# Mutations in an antibody Fv against a lipocalin-like protein

The target was a lipocalin-like domain-containing protein from Alphaproteobacteria, possibly a single domain of it: MTRRASGLAKAFQGRWRIVEMDLWDNDYLDLLEPAYITFAGEHDGRFVFGAVQGSLDVRYGSRDGSACAEFSWEGLNDADPACGRGWVMLGTAGRLVGHIFIHNSDDSGFVAEPD

The starting Fv, with VH and VL each numbered sequentially, was: VH: QVQLQESGAELVRPGASVKLSCKASGYTSTRAVMNWVKQRPGQGLEWIGNIFPSDDKINYNQKFKDKATLTVDKSSNTAYIQLSSPTSEDSAVYYCTRDEYTITYWGQGTTLTVSA VL: DIQLTQSPALMSASPGEKVTMTCSASSSITRVYWYQQKPRSSPKPWIYLASFLTSGVPARFSGSGSGTSYSLTISSMEAEDAATYYCQQIRLLIATFGGGTKLELK

Here is the predicted structure of the unmutated complex.
């Protein structure tokens, strides 16, 4: 991942509603609250989907015509401590497309829209 | 690699509804977004709208809301635009575009001519 | 609704000249794209997110800007750069194109 200035971080800034995941249906996504992922500042963020929630540590870059954010996260899966990694790309249509990995557990693609 | 094949040139009379198609092939994803763009002769590009097949969301440029209807046939990976009550102002090249994640593919364009 | 105004609508440049064209937005935007279109051809993605070159775009091209003012610059004009350039913005899943700047070889 090529390190880029805070301009790439600005493209991801804000709150994004997770509207679809590969592994879980929509009834699960909004279990605790409407599923979302946020990006803030140069390295921060948070997500919630289903019973999973995490705080992000983000690094921004670009790959051949696309802006990319890669992250690690830590938080909870239900009541249990959990952590993992993931990535997102910002498409020309204005959606996020990405993937979240739960350490030693499930992983899923996701799509998010501006909220 | 994704290829977009748009339908052939059309000549229609005013008021006769017309439906243009855009078939995607190659290495396509289920999350791609299809767009339509209008360009009149010697003029600029106008975004008409998009359709998100994964959740059936459709967004329109307000200018085209009562003119264009966007649909998709997921089984054939084909997007459509239907133009209602065409007039000479609808004579243009119509491009379909497909956003595969961060790469935008453009079709070759379909020329629509609405006879006077 | 966001409106994009490109200027100039038409310009000429000799080989080697520096070229700058602008795209102004009616309100602040962040997702700005540029396309190059040659006669009888589909537009080609050229610059994404205001400043990043699409694969295959010559290094003499650059993009810059923020807020309501964005520009595309060619550091040294080449004959093959003669084309029409469009800016585009995307906000809340809605896209808008600018009117275009036609760049001719002098």
């Amino acid at each position: 991942m090529t390190r880029r200035a805070s301009g790439l971080a600005k493209a991801f800034q804000g709150r994004w509603r997770i509207v679809e995941m590969d592994l879980w249906d929509n009834d699960y996504l909004d279990l605790l609250e409407p599923a979302y992922i946020t990006f803030a500042g140069e390295h921060d963020g948070r997500f919630v989907f289903g019973a999973v929630q995490g705080s992000l540590d983000v690094r921004y870059g670009s790959r051949d015509g696309s802006a990319c954010a890669e992250f690690s996260w830590e938080g909870l899966n239900d009541a249990d401590p959990a952590c993992g990694r993931g990535w997102v790309m910002l498409g020309t249509a204005g959606r996020l497309v990405g993937h979240i990995f739960i350490h030693n557990s499930d992983d899923s693609g996701f799509v998010a829209e501006p909220d | 690699q994704v290829q977009l094949q748009e339908s052939g040139a059309e000549l229609v009379r005013p008021g006769a509804s017309v439906k243009l198609s855009c078939k995607a092939s190659g290495y396509t994803s289920t999350r791609a977004v299809m767009n339509w763009v209008k360009q009149r002769p010697g003029q600029g590009l106008e975004w008409i709208g998009n359709i998100f097949p994964s959740d059936d969301k459709i967004n329109y440029n307000q200018k085209f809301k009562d003119k264009a209807t966007l649909t998709v046939d997921k089984s054939s990976n084909t997007a459509y635009i239907q133009l209602s009550s065409p007039t000479s102002e609808d004579s243009a090249v119509y491009y379909c575009t497909r956003d595969e994640y961060t790469i935008t593919y453009w079709g070759q364009g379909t020329t629509l001519t609405v006879s006077a | 609704d966001i409106q994009l105004t490109q200027s100039p609508a038409l310009m000429s440049a000799s080989p080697g000249e520096k070229v700058t064209m602008t795209c102004s937005a009616s309100s602040s935007i962040t997702r700005v794209y540029w396309y190059q279109q040659k006669p009888r051809s589909s537009p080609k993605p050229w610059i994404y997110l205001a400043s990043f070159l699409t694969s295959g775009v010559p290094a003499r091209f650059s993009g810059s800007g923020s807020g309501t003012s964005y520009s595309l610059t060619i550091s040294s004009m080449e004959a093959e750069d003669a084309a029409t350039y469009y800016c585009q913005q995307i906000r809340l899943l809605i896209a808008t194109f600018g009117g275009g700047t036609k760049l001719e070889l002098k």

All structures and changes in binding described here were predicted by computer, and none was measured.

Variant 1. The predicted binding outlook for VL Leu93Asn was strongly negative. In the starting design, this CDR-L3 leucine rested against Gly94 and Pro114 of the target, but with asparagine the complex could no longer be modelled reliably. Asparagine is close to leucine in size and far more polar, which suggested that the spot needed a hydrophobic side chain. The starting design remained the current lead.

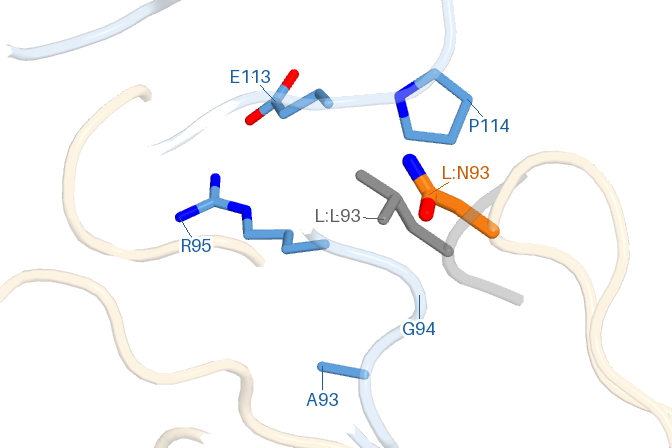
VL Leu93Asn near target Gly94, Glu113 and Pro114, with the old side chain in gray, the new one in orange and target residues in blue. These views use one predicted model apiece and draw its polar contacts as dashes; the text counts only contacts that most of the models share.

Variant 2. According to the structural model, VH Ile103Lys left binding essentially unaffected. The CDR-H3 isoleucine had no consistent contact with the target, and lysine only grazed target Thr92. Elsewhere, VL Leu49 lost its contact with target Ala11 at no evident cost. The new charge apparently found no partner, and the mutation was not kept.

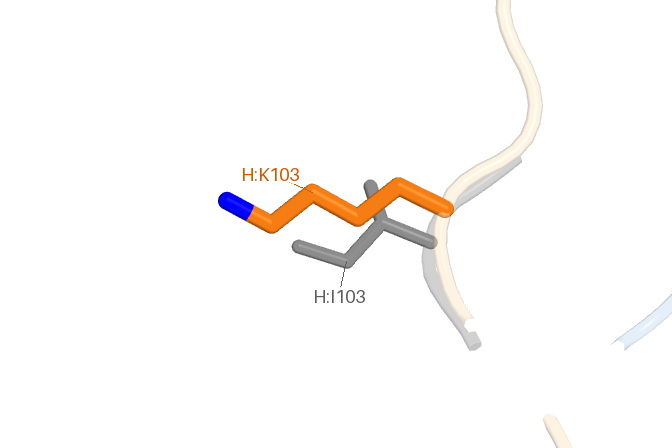
VH Ile103Lys, with no target residue near enough to be drawn.

Variant 3. Following VL Phe52Lys, the Fv was predicted to bind much more weakly. The CDR-L2 phenylalanine had lain against Leu8, in a helix of the target, and the variant had no dependable placement. A flexible, charged lysine was probably a poor substitute for a flat nonpolar ring beside a leucine. The current lead kept its phenylalanine.

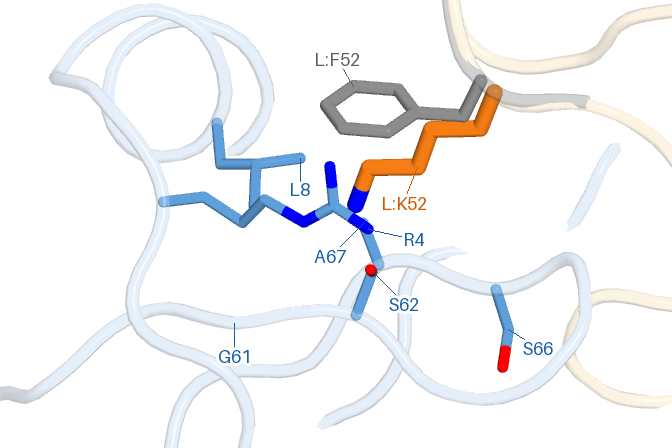
VL Phe52Lys, laid onto the earlier design's pose, near target Arg4, Leu8, Ser62 and Ala67.

Variant 4. When VL Tyr33Ser was introduced, the modelled complex was about as tight as before. This CDR-L1 tyrosine only brushed target Gly91 and Thr92, and the small serine made no lasting contact. VL Leu49 again let go of target Ala11. Despite its size, the ring seemed to contribute little, but removing it brought no gain and the current lead was unchanged.

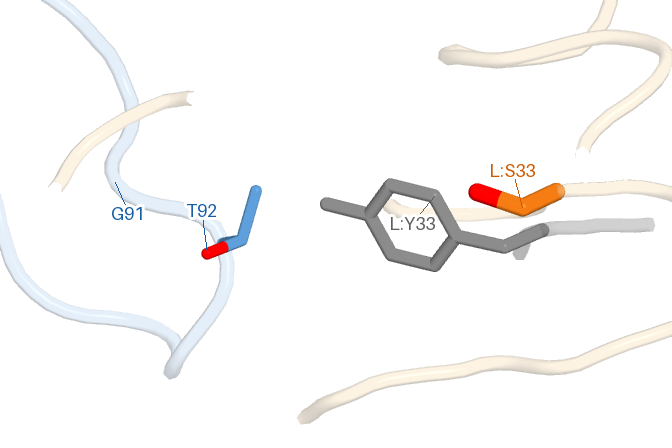
VL Tyr33Ser near target Gly91 and Thr92.

Variant 5. Compared with the current lead, VH Asp99Trp was computed to be strongly negative for binding. The CDR-H3 aspartate had hydrogen-bonded to target Thr92 and fitted against both Thr92 and Ala93, in a loop of the target. With tryptophan, the model could not settle on a binding arrangement. Losing the carboxylate, a good acceptor for a threonine hydroxyl, was a plausible cause, and the bulky ring may have added to the problem. The aspartate stayed.

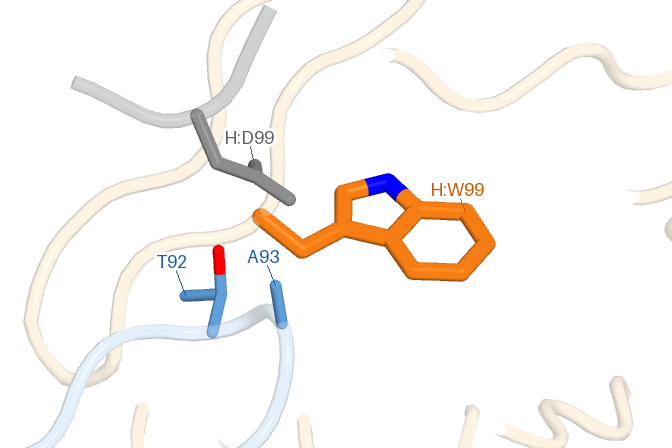
VH Asp99Trp, laid onto the earlier design's pose, beside target Thr92 and Ala93.

Variant 6. For VL Leu49Tyr, the predicted outlook was much poorer binding. The CDR-L2 leucine had nestled against target Ala11 and Leu90, whereas the tyrosine variant could not be positioned with any certainty. This nonpolar patch may have lacked room for a longer, rigid ring with a hydroxyl at its tip. The mutation was discarded.

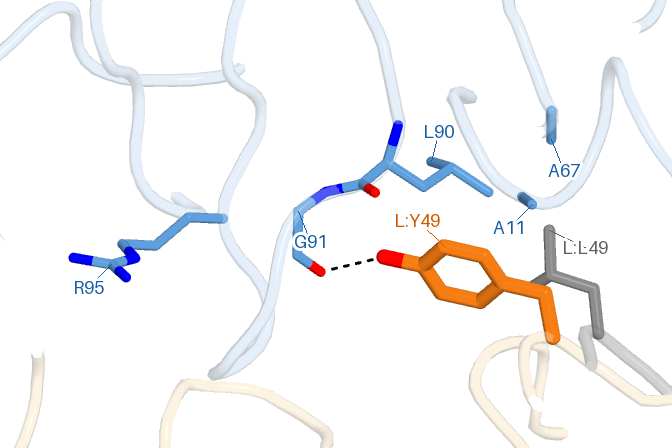
VL Leu49Tyr near target Ala11, Ala67 and Leu90.

Variant 7. According to the structural model, VL Arg31Leu increased binding to the target. The CDR-L1 arginine had leaned on target Trp16 and Leu90 without forming a salt bridge. Leucine gave up the Trp16 contact and kept the one with Leu90. The likely benefit was a better chemical match, since a hydrophobic side chain could cover Leu90 without drawing an unpaired charge out of water. This variant became the current lead.

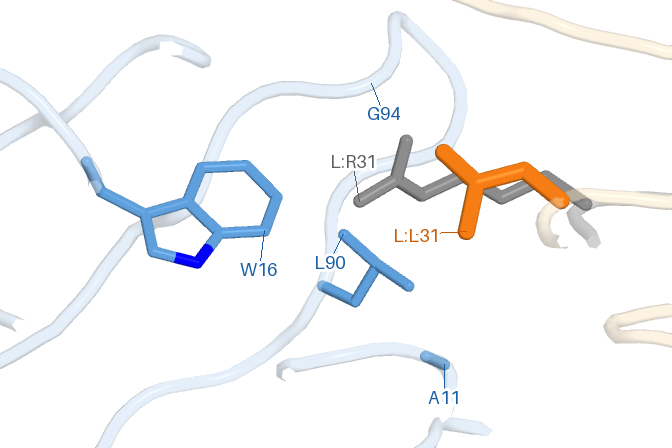
VL Arg31Leu near target Trp16 and Leu90.

Variant 8. Following VL Ala95Lys, the Fv was expected to bind more strongly. The CDR-L3 alanine had made no regular contact with the target, while the longer lysine reached the backbone of target Thr92 and formed a hydrogen bond. A lysine amine is a good donor for a backbone carbonyl, so the gain probably came from adding a polar contact without sacrificing an existing one. The mutation joined VL Arg31Leu in the current lead.

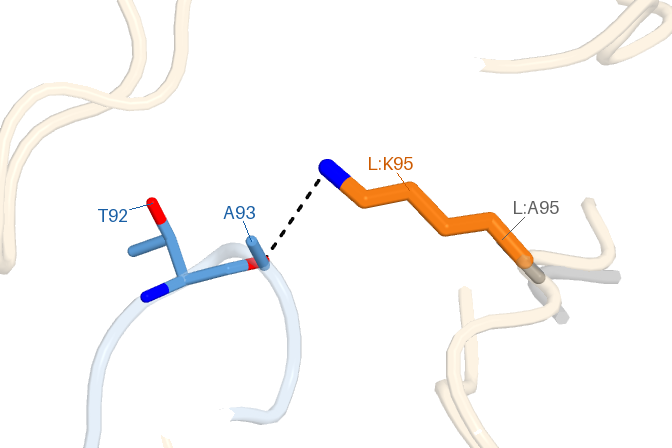
VL Ala95Lys near target Thr92 and Ala93.

Variant 9. When VH Ile103Lys was introduced again, now in the updated lead, the predicted strength of the complex was no different. Isoleucine and lysine both merely skimmed target Thr92. Being near that residue was evidently not enough: unlike VL Lys95, this lysine formed no hydrogen bond to it. The isoleucine was retained.

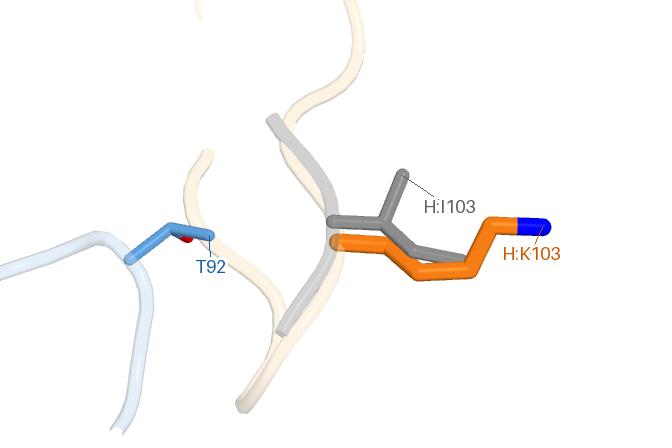
VH Ile103Lys near target Thr92.

Variant 10. Against the current lead, VH Tyr101Asp was computed to be positive for binding. The CDR-H3 tyrosine had contacted target Val97, and its backbone had hydrogen-bonded to the backbone of target Thr92. Aspartate preserved both interactions, and its backbone made a further hydrogen bond to Thr92. The surroundings changed too. VH Arg31 lost a salt bridge to target Glu20 but gained a hydrogen bond from its backbone to target Arg95. That arginine lost its salt bridge with VH Asp55 and was also relieved of the nearby positive charge of VH Lys57. Because the new bonds came from the Fv backbone, the smaller side chain may have helped by letting the loops settle more closely. The mutation was carried into the current lead.

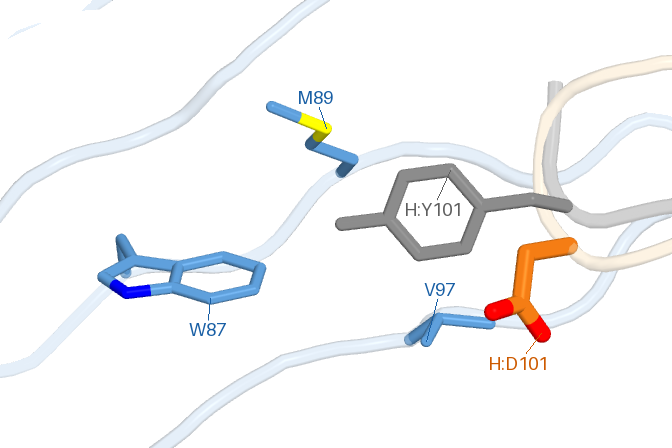
VH Tyr101Asp near target Trp87, Met89 and Val97.

Variant 11. The predicted binding outlook for VL Tyr48Arg was neutral. This framework tyrosine had lain along target Gly65 and Ser66 and hydrogen-bonded to their backbone. Arginine kept the bond to the Gly65 backbone and also bonded to Ser66. The ring's close packing was lost, although VL Phe52 picked up a contact with Gly65. Either hydrogen-bond donor appeared to serve here, and the current lead kept tyrosine.

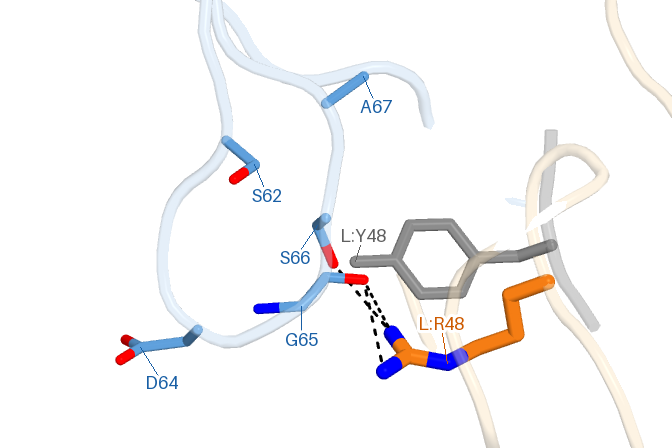
VL Tyr48Arg near target Asp64, Gly65 and Ser66.

Variant 12. According to the structural model, VH Phe52Arg greatly decreased binding. The CDR-H2 phenylalanine had rested on target Arg95. Arginine instead formed a salt bridge with target Glu113, and the Fv shifted on the target. VH Lys57 lost its own bridge to Glu113, and VH Val33 came away from target Ala93. There were compensations: VH Asp55 moved clear of the like-charged Glu113, VH Asp101 bonded through its backbone to target Arg95, and VH Thr102 gained contacts with target Leu90 and the Thr92 backbone. Even so, the new salt bridge only replaced an old one, and the lost ring contact and altered fit probably outweighed the gains. The mutation was dropped.

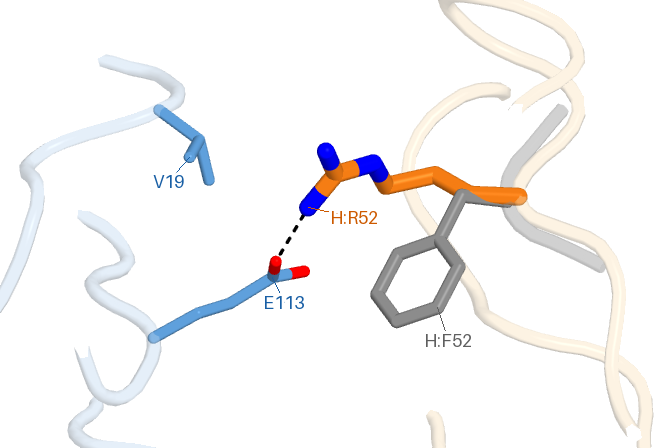
VH Phe52Arg near target Val19 and Glu113, with the old binder laid onto the new pose.

Variant 13. Following VL Leu92Pro, the Fv was predicted to bind more weakly. Both leucine and proline made contact with target Pro114, but nearby VL Ile90 lost its contact with target Ala93. Proline restricts the backbone, so it may have reshaped CDR-L3 enough to disturb that neighbour. The leucine remained in the current lead.

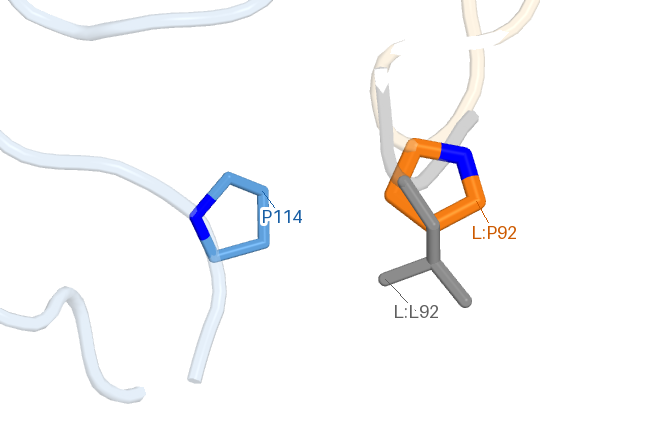
VL Leu92Pro beside target Pro114.

Variant 14. When VH Lys57Asn was introduced, the computed binding hardly changed. The CDR-H2 lysine had formed a salt bridge with target Glu113, which the neutral asparagine scarcely reached. The bridge therefore seemed to be worth little, as often happens when water competes for both charges. With no gain, the mutation was not adopted.

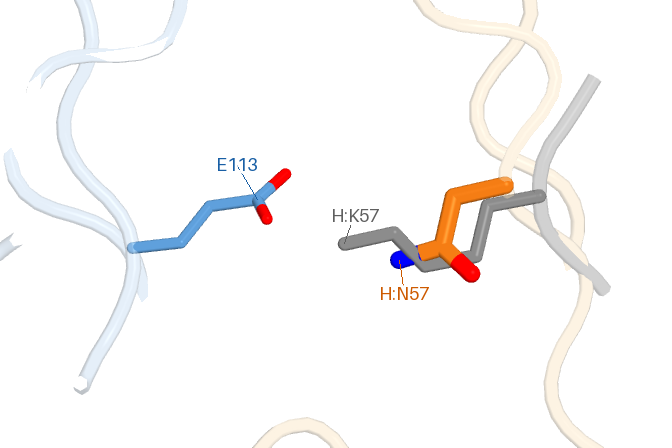
VH Lys57Asn near target Glu113.

Variant 15. Relative to the current lead, VH Val33Gln was computed to be much worse for binding. Valine and glutamine both sat against target Ala93 from CDR-H1. However, VH Arg31 lost its backbone hydrogen bond to target Arg95, and VH Asp101 lost contact with target Val97. In exchange, VH Arg31 contacted and formed a salt bridge with target Glu20, and VH Phe52 reached target Ala93. These trades did not clearly explain so large a drop, though a longer, polar side chain may have fitted poorly against the alanine methyl group. Valine was kept.

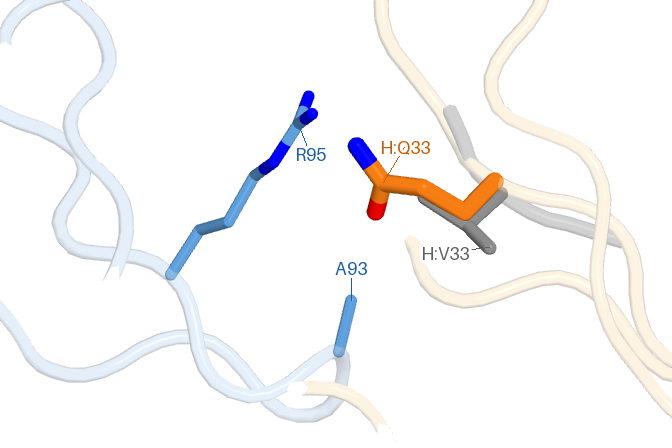
VH Val33Gln near target Ala93 and Arg95.

Variant 16. The predicted outlook for VH Asp101Glu was no real change in binding. Glutamate maintained the backbone hydrogen bonds to target Thr92 and the contact with target Val97, so the extra methylene was apparently tolerated. VH Arg31 regained its contact and salt bridge with target Glu20 without a discernible benefit. The current lead retained aspartate.

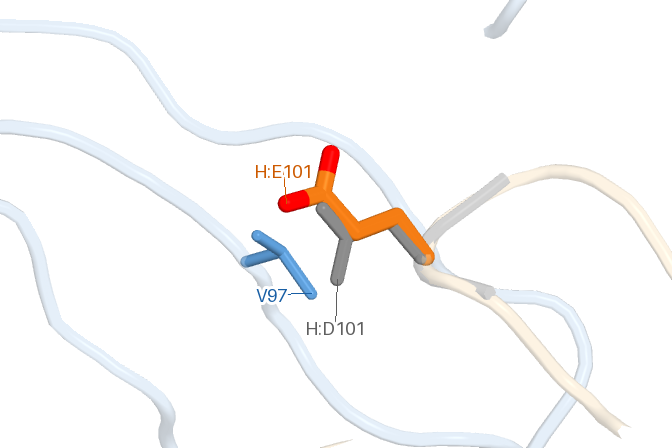
VH Asp101Glu beside target Val97.

Variant 17. According to the structural model, VH Asp99Val sharply decreased binding. In place of aspartate's hydrogen bond to target Thr92 and its snug fit against Thr92 and Ala93, valine left no trustworthy model of the complex. Since compact valine fared as poorly as tryptophan, bulk alone was an unlikely explanation. Both lacked the carboxylate, which pointed to that group as the important feature. The mutation was rejected.

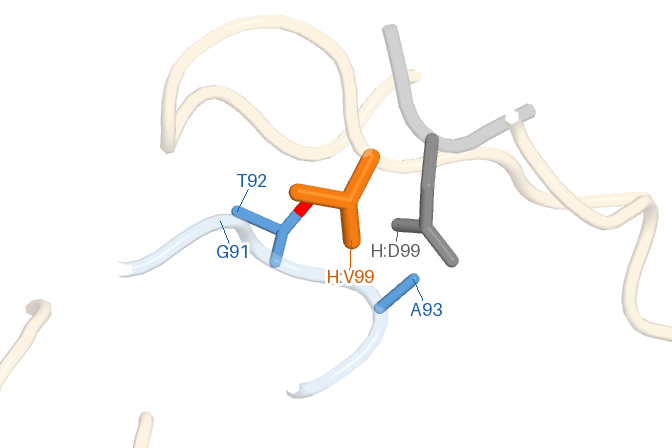
VH Asp99Val, laid onto the earlier design's pose, near target Gly91, Thr92 and Ala93.

The best design overall came from variant 10 and combined VL Arg31Leu, VL Ala95Lys and VH Tyr101Asp. It was predicted to bind far better than the starting Fv, and its interface was modelled with confidence.

Its sequence was: VH: QVQLQESGAELVRPGASVKLSCKASGYTSTRAVMNWVKQRPGQGLEWIGNIFPSDDKINYNQKFKDKATLTVDKSSNTAYIQLSSPTSEDSAVYYCTRDEDTITYWGQGTTLTVSA VL: DIQLTQSPALMSASPGEKVTMTCSASSSITLVYWYQQKPRSSPKPWIYLASFLTSGVPARFSGSGSGTSYSLTISSMEAEDAATYYCQQIRLLIKTFGGGTKLELK

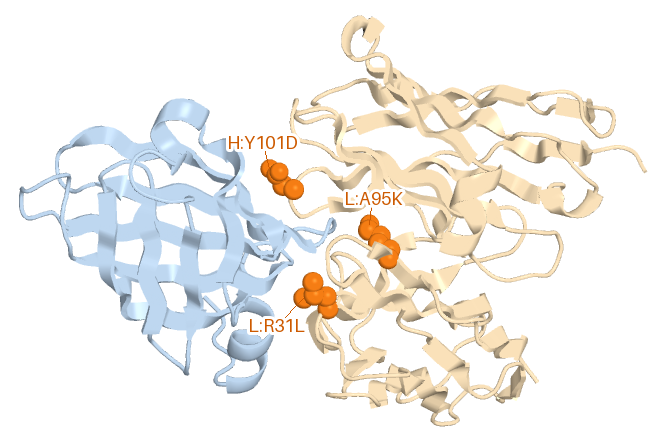
The whole final complex, with the target in pale blue, the Fv in pale orange and the side chains that differ from the start as orange spheres.

The predictions favored a binder that surrounded target Thr92 with hydrogen bonds, from the side chains of VH Asp99, VH Thr104 and VL Lys95 and from the backbone of VH position 101. VH position 99 did best with its aspartate, while VH position 101 preferred an acidic residue, aspartate or glutamate, to tyrosine.

Around this polar centre, the predictions favored well-fitted nonpolar side chains. These were VL Leu31 and VL Leu49 on target Leu90, VH Val33 on target Ala93, and VL Leu92 and VL Leu93 on target Pro114, along with the rings of VL Phe52 on target Leu8 and VH Phe52 on target Arg95. There was more freedom at VL position 33 and VH positions 57 and 103, and VL position 48 accepted either tyrosine or arginine against target Gly65 and Ser66.

The changes to avoid, by these predictions, were polar or charged replacements at VH Val33, VL Leu93 or either Phe52, a tyrosine at VL position 49, a proline at VL position 92, and hydrophobic replacements for VH Asp99. Salt bridges to target Glu20 or Glu113 offered little predicted reward and did not make up for disturbing the fit around the target's Thr92 loop.